The target is ribosomal protein L7Ae from Bacillaceae, a member of an RNA-binding family, and the sequence may cover only one domain. The site is a mostly helical surface, with a loop and a strand alongside.

Target sequence: MLTRGKVNGSTKKLTQMQLTCIWVSDNIIKVLPFILVTLEDMKMSYEKVAQAKSDIIIGTKQTLKAMKNGEVDEVITADDADQSMTFKVADMARQLNIPHTRVASMKELGNACGIDVGAATVAIKQ

Starting nanobody: QVQLQESGGGLVQAGGSLRLSCAASGNILSLYNNGWYRQAPGKEREFVAAINPGGKIDYADSVKGRFTISRDNAKNTVYLQMNSLKPEDTAVYYCASNGGAYWGQGTQVTVSS

Backbone model:
């Protein structure tokens, strides 16, 4: 039975949650594999940056320079950063055959680097 | 593997409009940054516009106010509406997905004066 979305009726809220769960389950087969792979890749990327400590380069210009010099093993870009800059990093990584991973958040990427600000681009050296 | 197909290019007079489309294989647009690059003869490829999974849009300064990027997740398609076209906009336009990791083959846009 479809709930009307009112907050004053507790039973109506449970009915609405049941309908939402049914709708989600009907669509799970289509998107769940992509969502799970994406979340796992992002978690591993934040952890890898945090483990690299002093072997990282923070910043788009410095990362591009290091990539040209052959000093970079992997680059990470944040999807909420300025895409004119992060697409440039991605294009160079593709041309130079450098692994490139995307994460969702500048804030979380900055936290992984141990800085108080967000990071748009991070490179792992060697 | 992602396959991208651009369409909508062609010849147009200066001041005119064109709408480019980029259809992606699979149901992946909502997961990736998607956008457009262009390359004029003898020049490097340059960024034009992109939209991220959350809907954030970025434009190159040279196209702000004239070009509009949008997407239709139900059709798995990204669009570039190009208004007030100039001869300087003449280029091959490439669709890019996964933040620039996947590229289409390009569609020619020619703006005559």
């Amino acid at each position: 039975m479809l709930t009307r979305g009112k907050v004053n009726g507790s039973t109506k809220k449970l009915t609405q949650m049941q309908l939402t769960c049914i709708w989600v389950s009907d669509n799970i087969i289509k998107v769940l594999p992509f969502i799970l792979v994406t979340l796992e890749d992002m978690k591993m990327s934040y952890e890898k940056v945090a483990q690299a400590k002093s072997d990282i380069i923070i910043g788009t210009k410095q990362t591009l320079k290091a990539m040209k010099n052959g000093e970079v093993d992997e680059v990470i870009t944040a999807d909420d950063a300025d895409q004119s800059m992060t697409f440039k990093v991605a294009d160079m990584a593709r041309q130079l055959n450098i692994p490139h991973t995307r994460v969702a958040s500048m804030k979380e990427l900055g936290n992984a680097c141990g800085i108080d600000v967000g990071a748009a681009t991070v490179a792992i050296k060697q | 593997q992602v396959q991208l197909q651009e369409s909508g290019g062609g010849l147009v007079q200066a001041g005119g409009s064109l709408r480019l489309s980029c259809a992606a294989s699979g149901n992946i647009l909502s997961l990736y940054n998607n956008g457009w690059y262009r390359q004029a003869p003898g020049k490097e490829r340059e960024f034009v516009a992109a939209i991220n999974p959350g809907g954030k849009i970025d434009y190159a300064d040279s196209v702000k106010g004239r070009f509009t990027i949008s997407r239709d997740n139900a059709k798995n398609t990204v669009y570039l509406q190009m208004n007030s076209l100039k001869p300087e906009d003449t280029a091959v336009y490439y669709c890019a997905s996964n933040g620039g990791a996947y590229w289409g083959q390009g569609t020619q846009v020619t703006v005559s004066s």

Numbering runs sequentially along each chain, not by an antibody scheme. Each verdict here rests on a prediction of the interface, so structures and outcomes alike are computed rather than measured.

At the start, the nanobody's Asn33, Tyr37, Phe47 and Ala50 gather around the target's Phe87, while CDR2 hydrogen-bonds to the target's Gln83. CDR1 reaches the target's Phe34, Asp79 and Arg102, and framework Arg45 forms a salt bridge with the target's Asp91. Each variant is built on, and compared with, the best so far, called the working design.

## Variant 1: CDR1

Q: What does p.Tyr32Trp do?

A: It is predicted to boost binding and is carried forward. Both rings pack against the target's Arg102, and the binder's Ile28 now also reaches the target's Val31. The broader indole may make a better partner for arginine's flat, charged end.

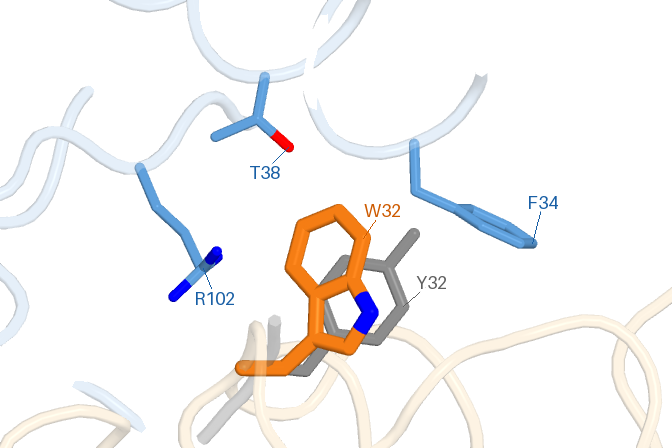
The p.Tyr32Trp swap near target Phe34, Thr38 and Arg102, with the old side chain gray, the new one orange and target residues blue. In every panel, a dashed line is a polar contact in that particular model; the text goes by what most predictions agree on, which may be fewer bonds.

## Variant 2: CDR2 and CDR3

Q: How do p.Ile51Leu and p.Asn98Asp fare together?

A: Predicted binding is about unchanged, and neither is kept. Leucine, like isoleucine, only grazes the target's Gln83. Asp98 gains a backbone hydrogen bond with the target's Arg102, without evident benefit.

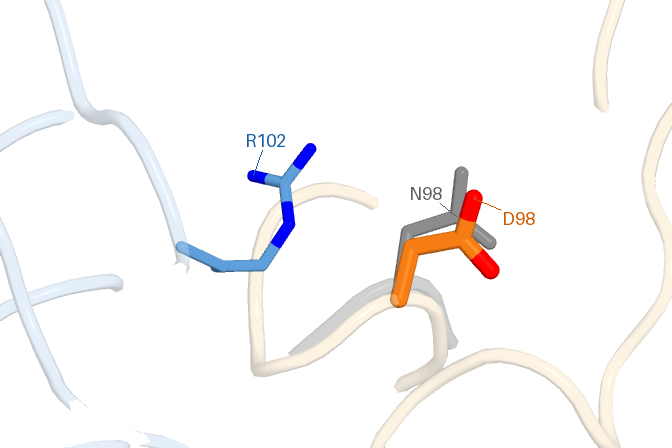
The p.Asn98Asp swap beside target Arg102.

## Variant 3: CDR2 and CDR3

Q: What follows from p.Pro53Ile with p.Gly99Glu?

A: The pair is computed to be strongly unfavorable, and no reliable pose emerges. Pro53 had brushed the target's Asp79, and Gly99 lay near its Phe87, Ala90, His100 and Arg102. Glutamate may not fit there, or losing proline may loosen CDR2.

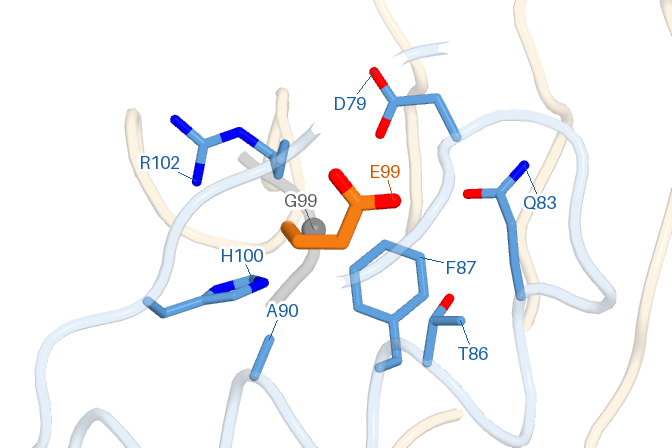
The p.Gly99Glu swap amid target Phe87, Ala90, His100 and Arg102.

## Variant 4: CDR1 and CDR3

Q: What about p.Trp32Tyr with p.Ala101Asp?

A: This is a poorer predicted binder. Asp101 forms a salt bridge with the target's Arg102, but Tyr32 holds no steady contact, and the binder's Asn33 loses its hold on the target's Asp79 backbone and Phe87. The new charge pair apparently cannot offset a loosened CDR1.

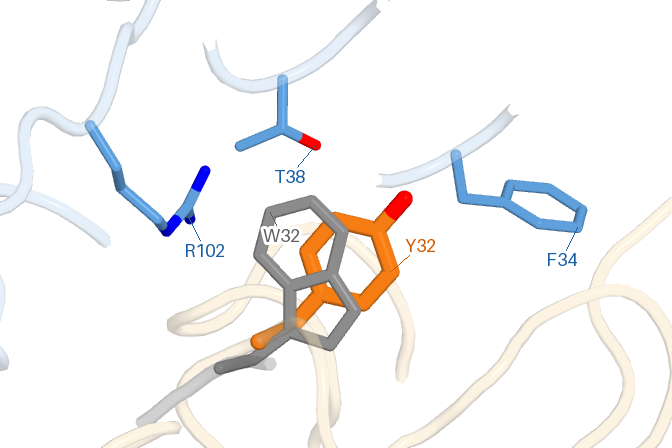
The p.Trp32Tyr swap near target Phe34, Thr38 and Arg102.

## Variant 5: CDR1

Q: What does p.Asn34Asp do alone?

A: It is computed to be roughly neutral and is set aside. The similarly shaped side chains both just skim the target's Phe87, and the binder's Ile28 slips off the target's Phe34.

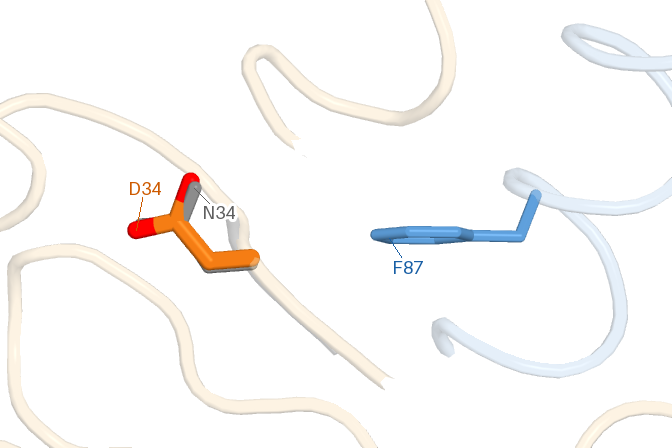
The p.Asn34Asp swap beside target Phe87.

## Variant 6: CDR2

Q: How does CDR2 take p.Ala50Leu and p.Asn52Tyr?

A: The variant is predicted to bind far more weakly, with no dependable pose. Ala50 had nestled against the target's Gln83 and Phe87, and Asn52 had hydrogen-bonded to the backbone of its Asp79. Either larger side chain could crowd this close fit.

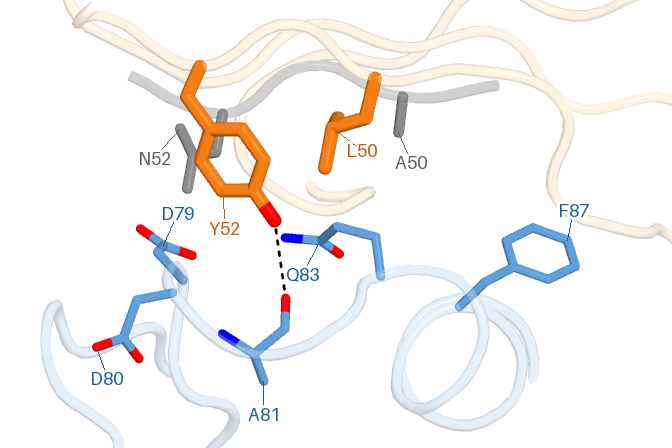
The p.Asn52Tyr and p.Ala50Leu swaps near target Asp79, Asp80, Gln83 and Phe87.

## Variant 7: CDR1 and CDR2

Q: What comes of p.Gly35Leu plus p.Ile57Leu?

A: Together they are predicted to diminish binding greatly, leaving the pose uncertain. Gly35 and Ile57 had only slight contact with the target's Phe87 and Gln83, respectively. Leucine at 35 might fill space the phenyl ring needs, though the swaps are not separated.

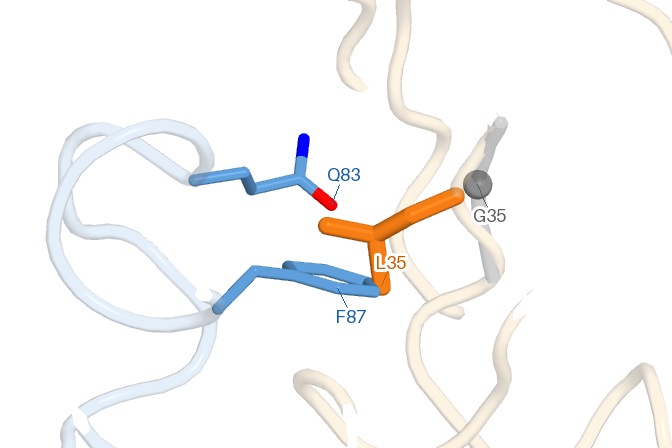
The p.Gly35Leu swap near target Gln83 and Phe87, with the variant laid onto the earlier design's pose.

## Variant 8: CDR1

Q: And p.Ile28Trp with p.Asn33Asp?

A: The result is a much poorer predicted binder that cannot be placed with confidence. Ile28 had packed on the target's Val31 and Phe34, and Asn33 had hydrogen-bonded to its Asp79 backbone and Gln83. Aspartate lacks asparagine's donor group and puts an acid beside an acid, but tryptophan's bulk could also be responsible.

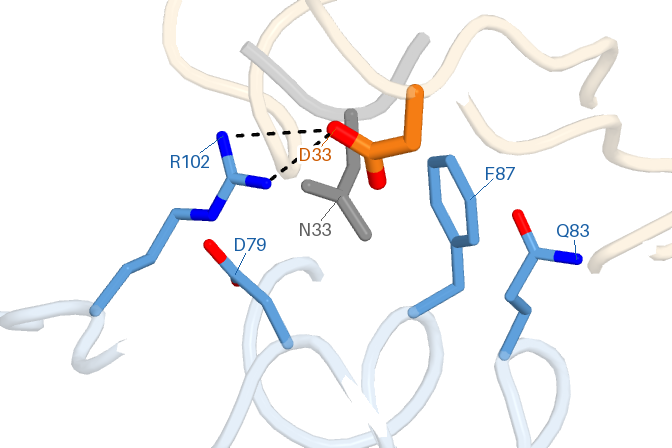
The p.Asn33Asp swap near target Asp79, Gln83, Phe87 and Arg102.

## Variant 9: CDR1 and CDR3

Q: What happens when p.Asn34Asp joins p.Asn98Asp?

A: The variant is predicted to bind more tightly, and both swaps enter the working design. Asp34 only skims the target's Trp23 and Phe87, and Asp98 its Arg102. Elsewhere, the binder's Trp32 gains packing on the target's Thr38 and Asp79, and Leu29 replaces Ile28 against the target's Val31. Neither aspartate helped in its earlier variant, so they may act jointly by reseating CDR1.

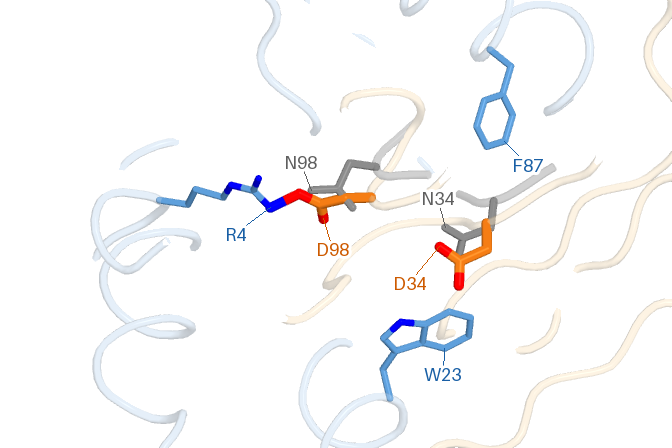
The p.Asn98Asp and p.Asn34Asp swaps with target Arg4, Trp23 and Phe87.

## Variant 10: CDR3

Q: What is the effect of p.Asp98Gly?

A: It is computed to be highly unfavorable, and no trustworthy pose remains. Asp98's light touch on the target's Arg102 hardly explains this. Since asparagine also supports a pose, glycine may simply leave CDR3 too flexible.

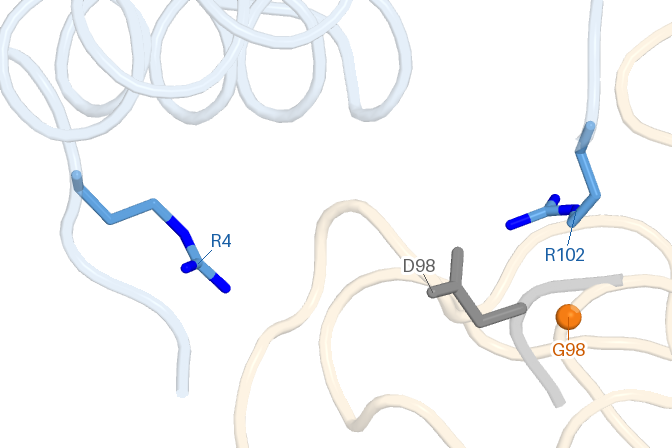
The p.Asp98Gly swap with target Arg4 and Arg102.

## Variant 11: CDR1 and CDR2

Q: Where do p.Asn33Pro and p.Pro53Thr lead?

A: The variant is predicted to bind about as well, and the working design stands. Pro33 gives up asparagine's contacts with the target's Asp79, Gln83 and Phe87. As the pose shifts, residue 53 trades the target's Trp23 for Met17 and Gln18, and the binder's Trp32 moves to the target's Gln18 and Cys21. Gains and losses seem to cancel.

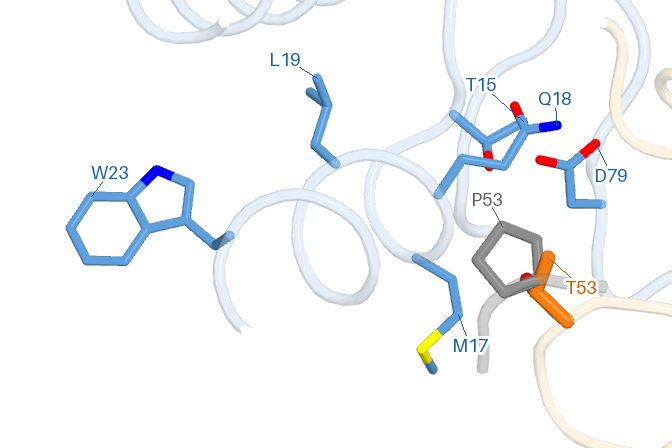
The p.Pro53Thr swap near target Met17, Gln18, Trp23 and Asp79.

## Variant 12: CDR1 and CDR2

Q: How about p.Ser30Lys with p.Ile51Leu?

A: This variant is predicted to bind far worse. Ser30's backbone hydrogen bond with the target's Trp23 gives way to lysine packing on its Phe34, while residue 51 stays marginal. The pose moves, and the binder's Leu29, Leu31 and Trp32 each lose packing. Lysine is the likelier culprit, since Leu51 appeared in a neutral variant.

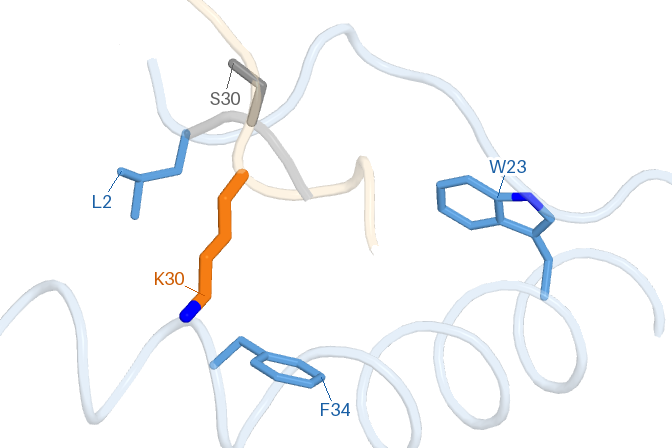
The p.Ser30Lys swap with target Leu2, Trp23 and Phe34.

## Variant 13: CDR3

Q: What do p.Gly100Glu and p.Ala101Glu do?

A: They are predicted to diminish binding sharply, with no credible pose. Both original residues lay near the target's Arg94 and Arg102, so acids might seem suitable. But Gly100 also bordered the target's nonpolar Phe87 and Ala90, where a long, charged side chain may fit badly.

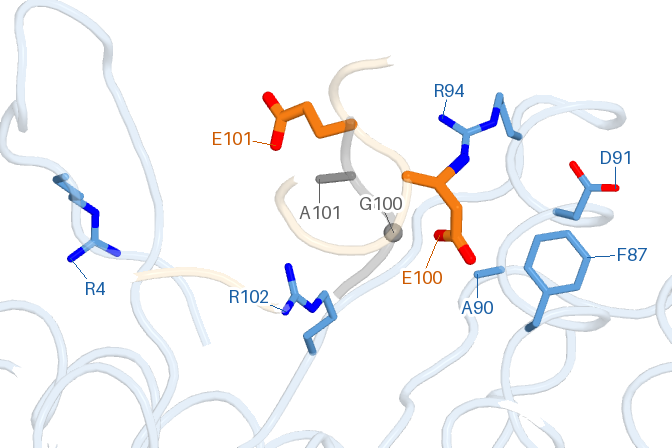
The p.Gly100Glu and p.Ala101Glu swaps near target Phe87, Ala90, Arg94 and Arg102.

## Variant 14: CDR1 and CDR3

Q: What results from p.Gly35Ala and p.Ala96Asn?

A: Much weaker binding is predicted, and the pose is unresolved. Gly35 had grazed the target's Phe87, and Ala96 had packed on it. Both swaps add bulk, one of them polar, which again suggests the ring needs room.

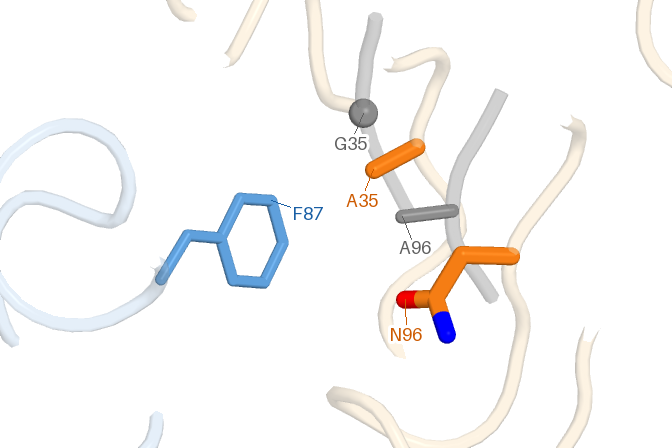
The p.Gly35Ala and p.Ala96Asn swaps beside target Phe87.

## Variant 15: CDR2 and CDR3

Q: How does p.Lys56Ser combine with p.Gly100Asn?

A: The combination is computed to be very unfavorable and yields no convincing pose. Lys56 had packed on the target's Asp80, with a backbone hydrogen bond to its Gln83. Serine removes a positive charge from an acidic patch, while Asn100 may crowd the target's Phe87 and Ala90; either could matter.

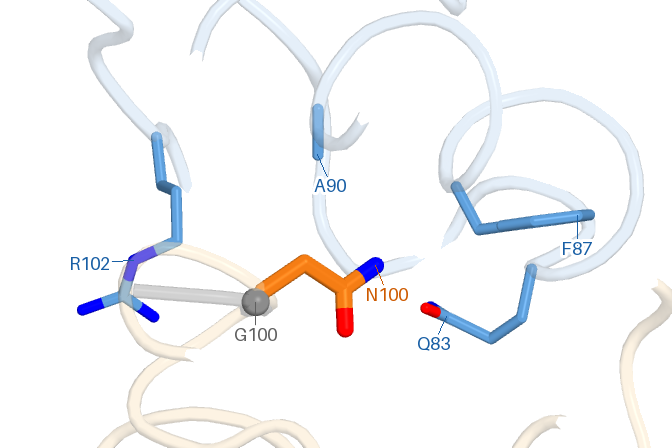
The p.Gly100Asn swap near target Gln83, Phe87, Ala90 and Arg102.

## Variant 16: CDR1

Q: What does p.Trp32Tyr do by itself?

A: It is predicted to bind more weakly. Trp32 had spread over the target's Thr38, Met42, Asp79, Arg102, Val103 and Ala104, whereas tyrosine merely brushes its Phe34 and Arg102 in a shifted pose. A new salt bridge from Asp98 to the target's Arg102 does not compensate, suggesting that the larger ring matters more.

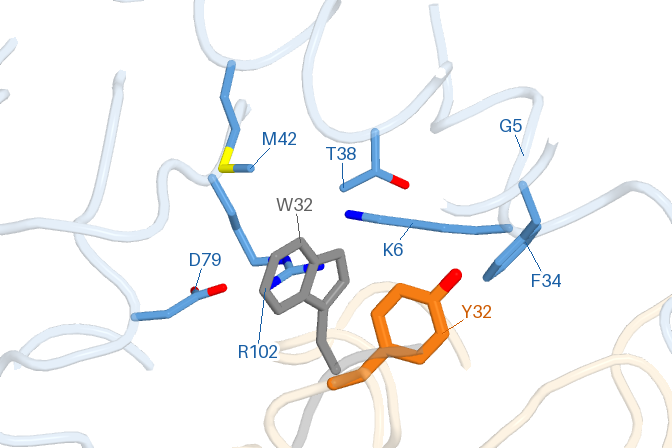
The p.Trp32Tyr swap among target Phe34, Thr38, Met42, Asp79 and Arg102.

## Variant 17: CDR2 and CDR3

Q: What of p.Pro53Tyr with p.Gly100Val?

A: The pair makes a poorer predicted binder. Val100 packs on the target's Phe87 and Ala90, but residue 53 exchanges packing on the target's Trp23 for faint contact with Asp79 and Ala104. The pose shifts and the binder's Trp32 leaves the target's Asp79 and Arg102, plausibly outweighing the gain.

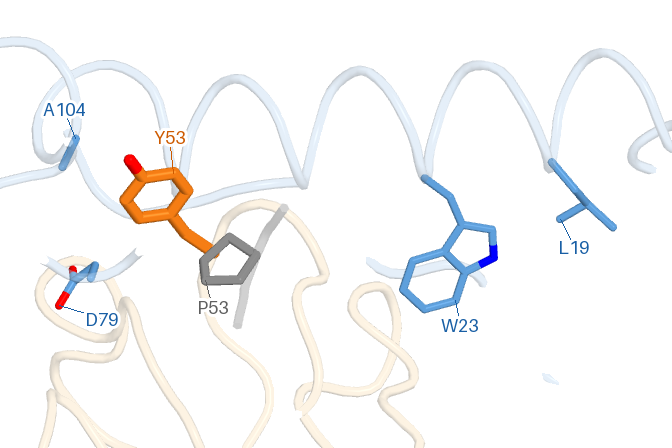
The p.Pro53Tyr swap near target Leu19, Trp23, Asp79 and Ala104.

## Variant 18: CDR1 and CDR3

Q: How do p.Asn33Ser and p.Ala101Ser perform?

A: They are predicted to boost binding, and both are kept. Ser33 preserves asparagine's hydrogen bonds with the target's Asp79 and Gln83 and adds one to Asp79. Ser101 hydrogen-bonds to the target's His100 and Arg102, where alanine made little contact. The pose adjusts, and framework Tyr37 gains contacts with the target's Phe87 backbone and Asp91. Small hydroxyl groups seem to suit these spots, though the credit cannot be divided.

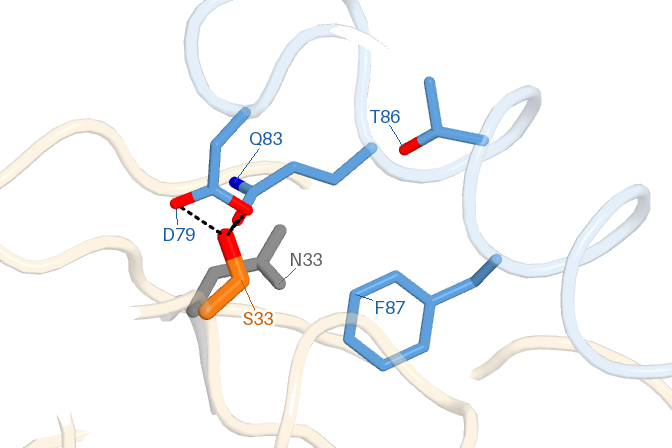
The p.Asn33Ser swap near target Asp79, Gln83, Thr86 and Phe87.

## Variant 19: CDR2

Q: What does p.Gly55Ser change?

A: It is predicted to bind worse. Gly55 had grazed the target's Met17, and serine makes no lasting contact. The binder's Tyr37 and Phe47 lose contacts with the target's Phe87, although Ala96 gains one. The effect looks indirect, perhaps because the CDR2 turn prefers glycine's backbone freedom.

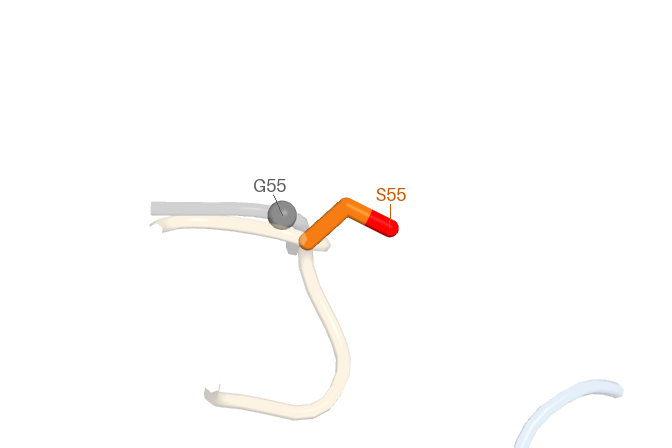
The p.Gly55Ser swap, with no target residue close enough to be drawn.

## What the target wants

The best design overall is variant 18, carrying p.Tyr32Trp, p.Asn33Ser, p.Asn34Asp, p.Asn98Asp and p.Ala101Ser. It is predicted to bind far better than the starting nanobody, with a confidently modelled interface.

Final sequence: QVQLQESGGGLVQAGGSLRLSCAASGNILSLWSDGWYRQAPGKEREFVAAINPGGKIDYADSVKGRFTISRDNAKNTVYLQMNSLKPEDTAVYYCASDGGSYWGQGTQVTVSS

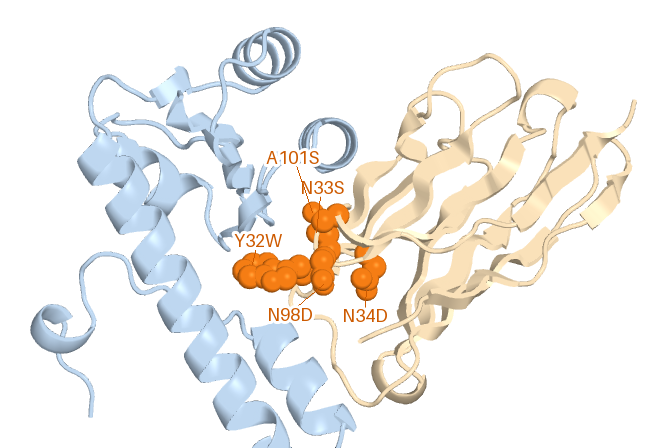
The final complex, with the target pale blue, the binder pale orange and side chains that differ from the start as orange spheres.

The predictions favor a large aromatic at binder position 32, where tryptophan spans the target's Thr38, Asp79 and Arg102 to Ala104. Nonpolar Leu29 and Leu31 cover the target's Ile22, with Leu31 also reaching Phe34. Serines at binder positions 33 and 101 and aspartates at 34 and 98 are favored as pairs.

The target's Phe87 and Gln83 form the other center. In the model, the binder's Tyr37, Phe47 and Ala50 enclose the ring, while Asn52, Lys56 and Asp58 hydrogen-bond to the glutamine. Framework Arg45 and Trp103 hold the target's Asp91.

The predictions disfavor glycine at binder position 98 and serine at 55. They also argue against enlarging the small binder residues at 35, 50, 96, 99 and 100, although that evidence comes from paired swaps. Finally, a salt bridge to the target's Arg102 is not worth gaining at the expense of CDR1 packing, since every variant making that trade is a poorer predicted binder.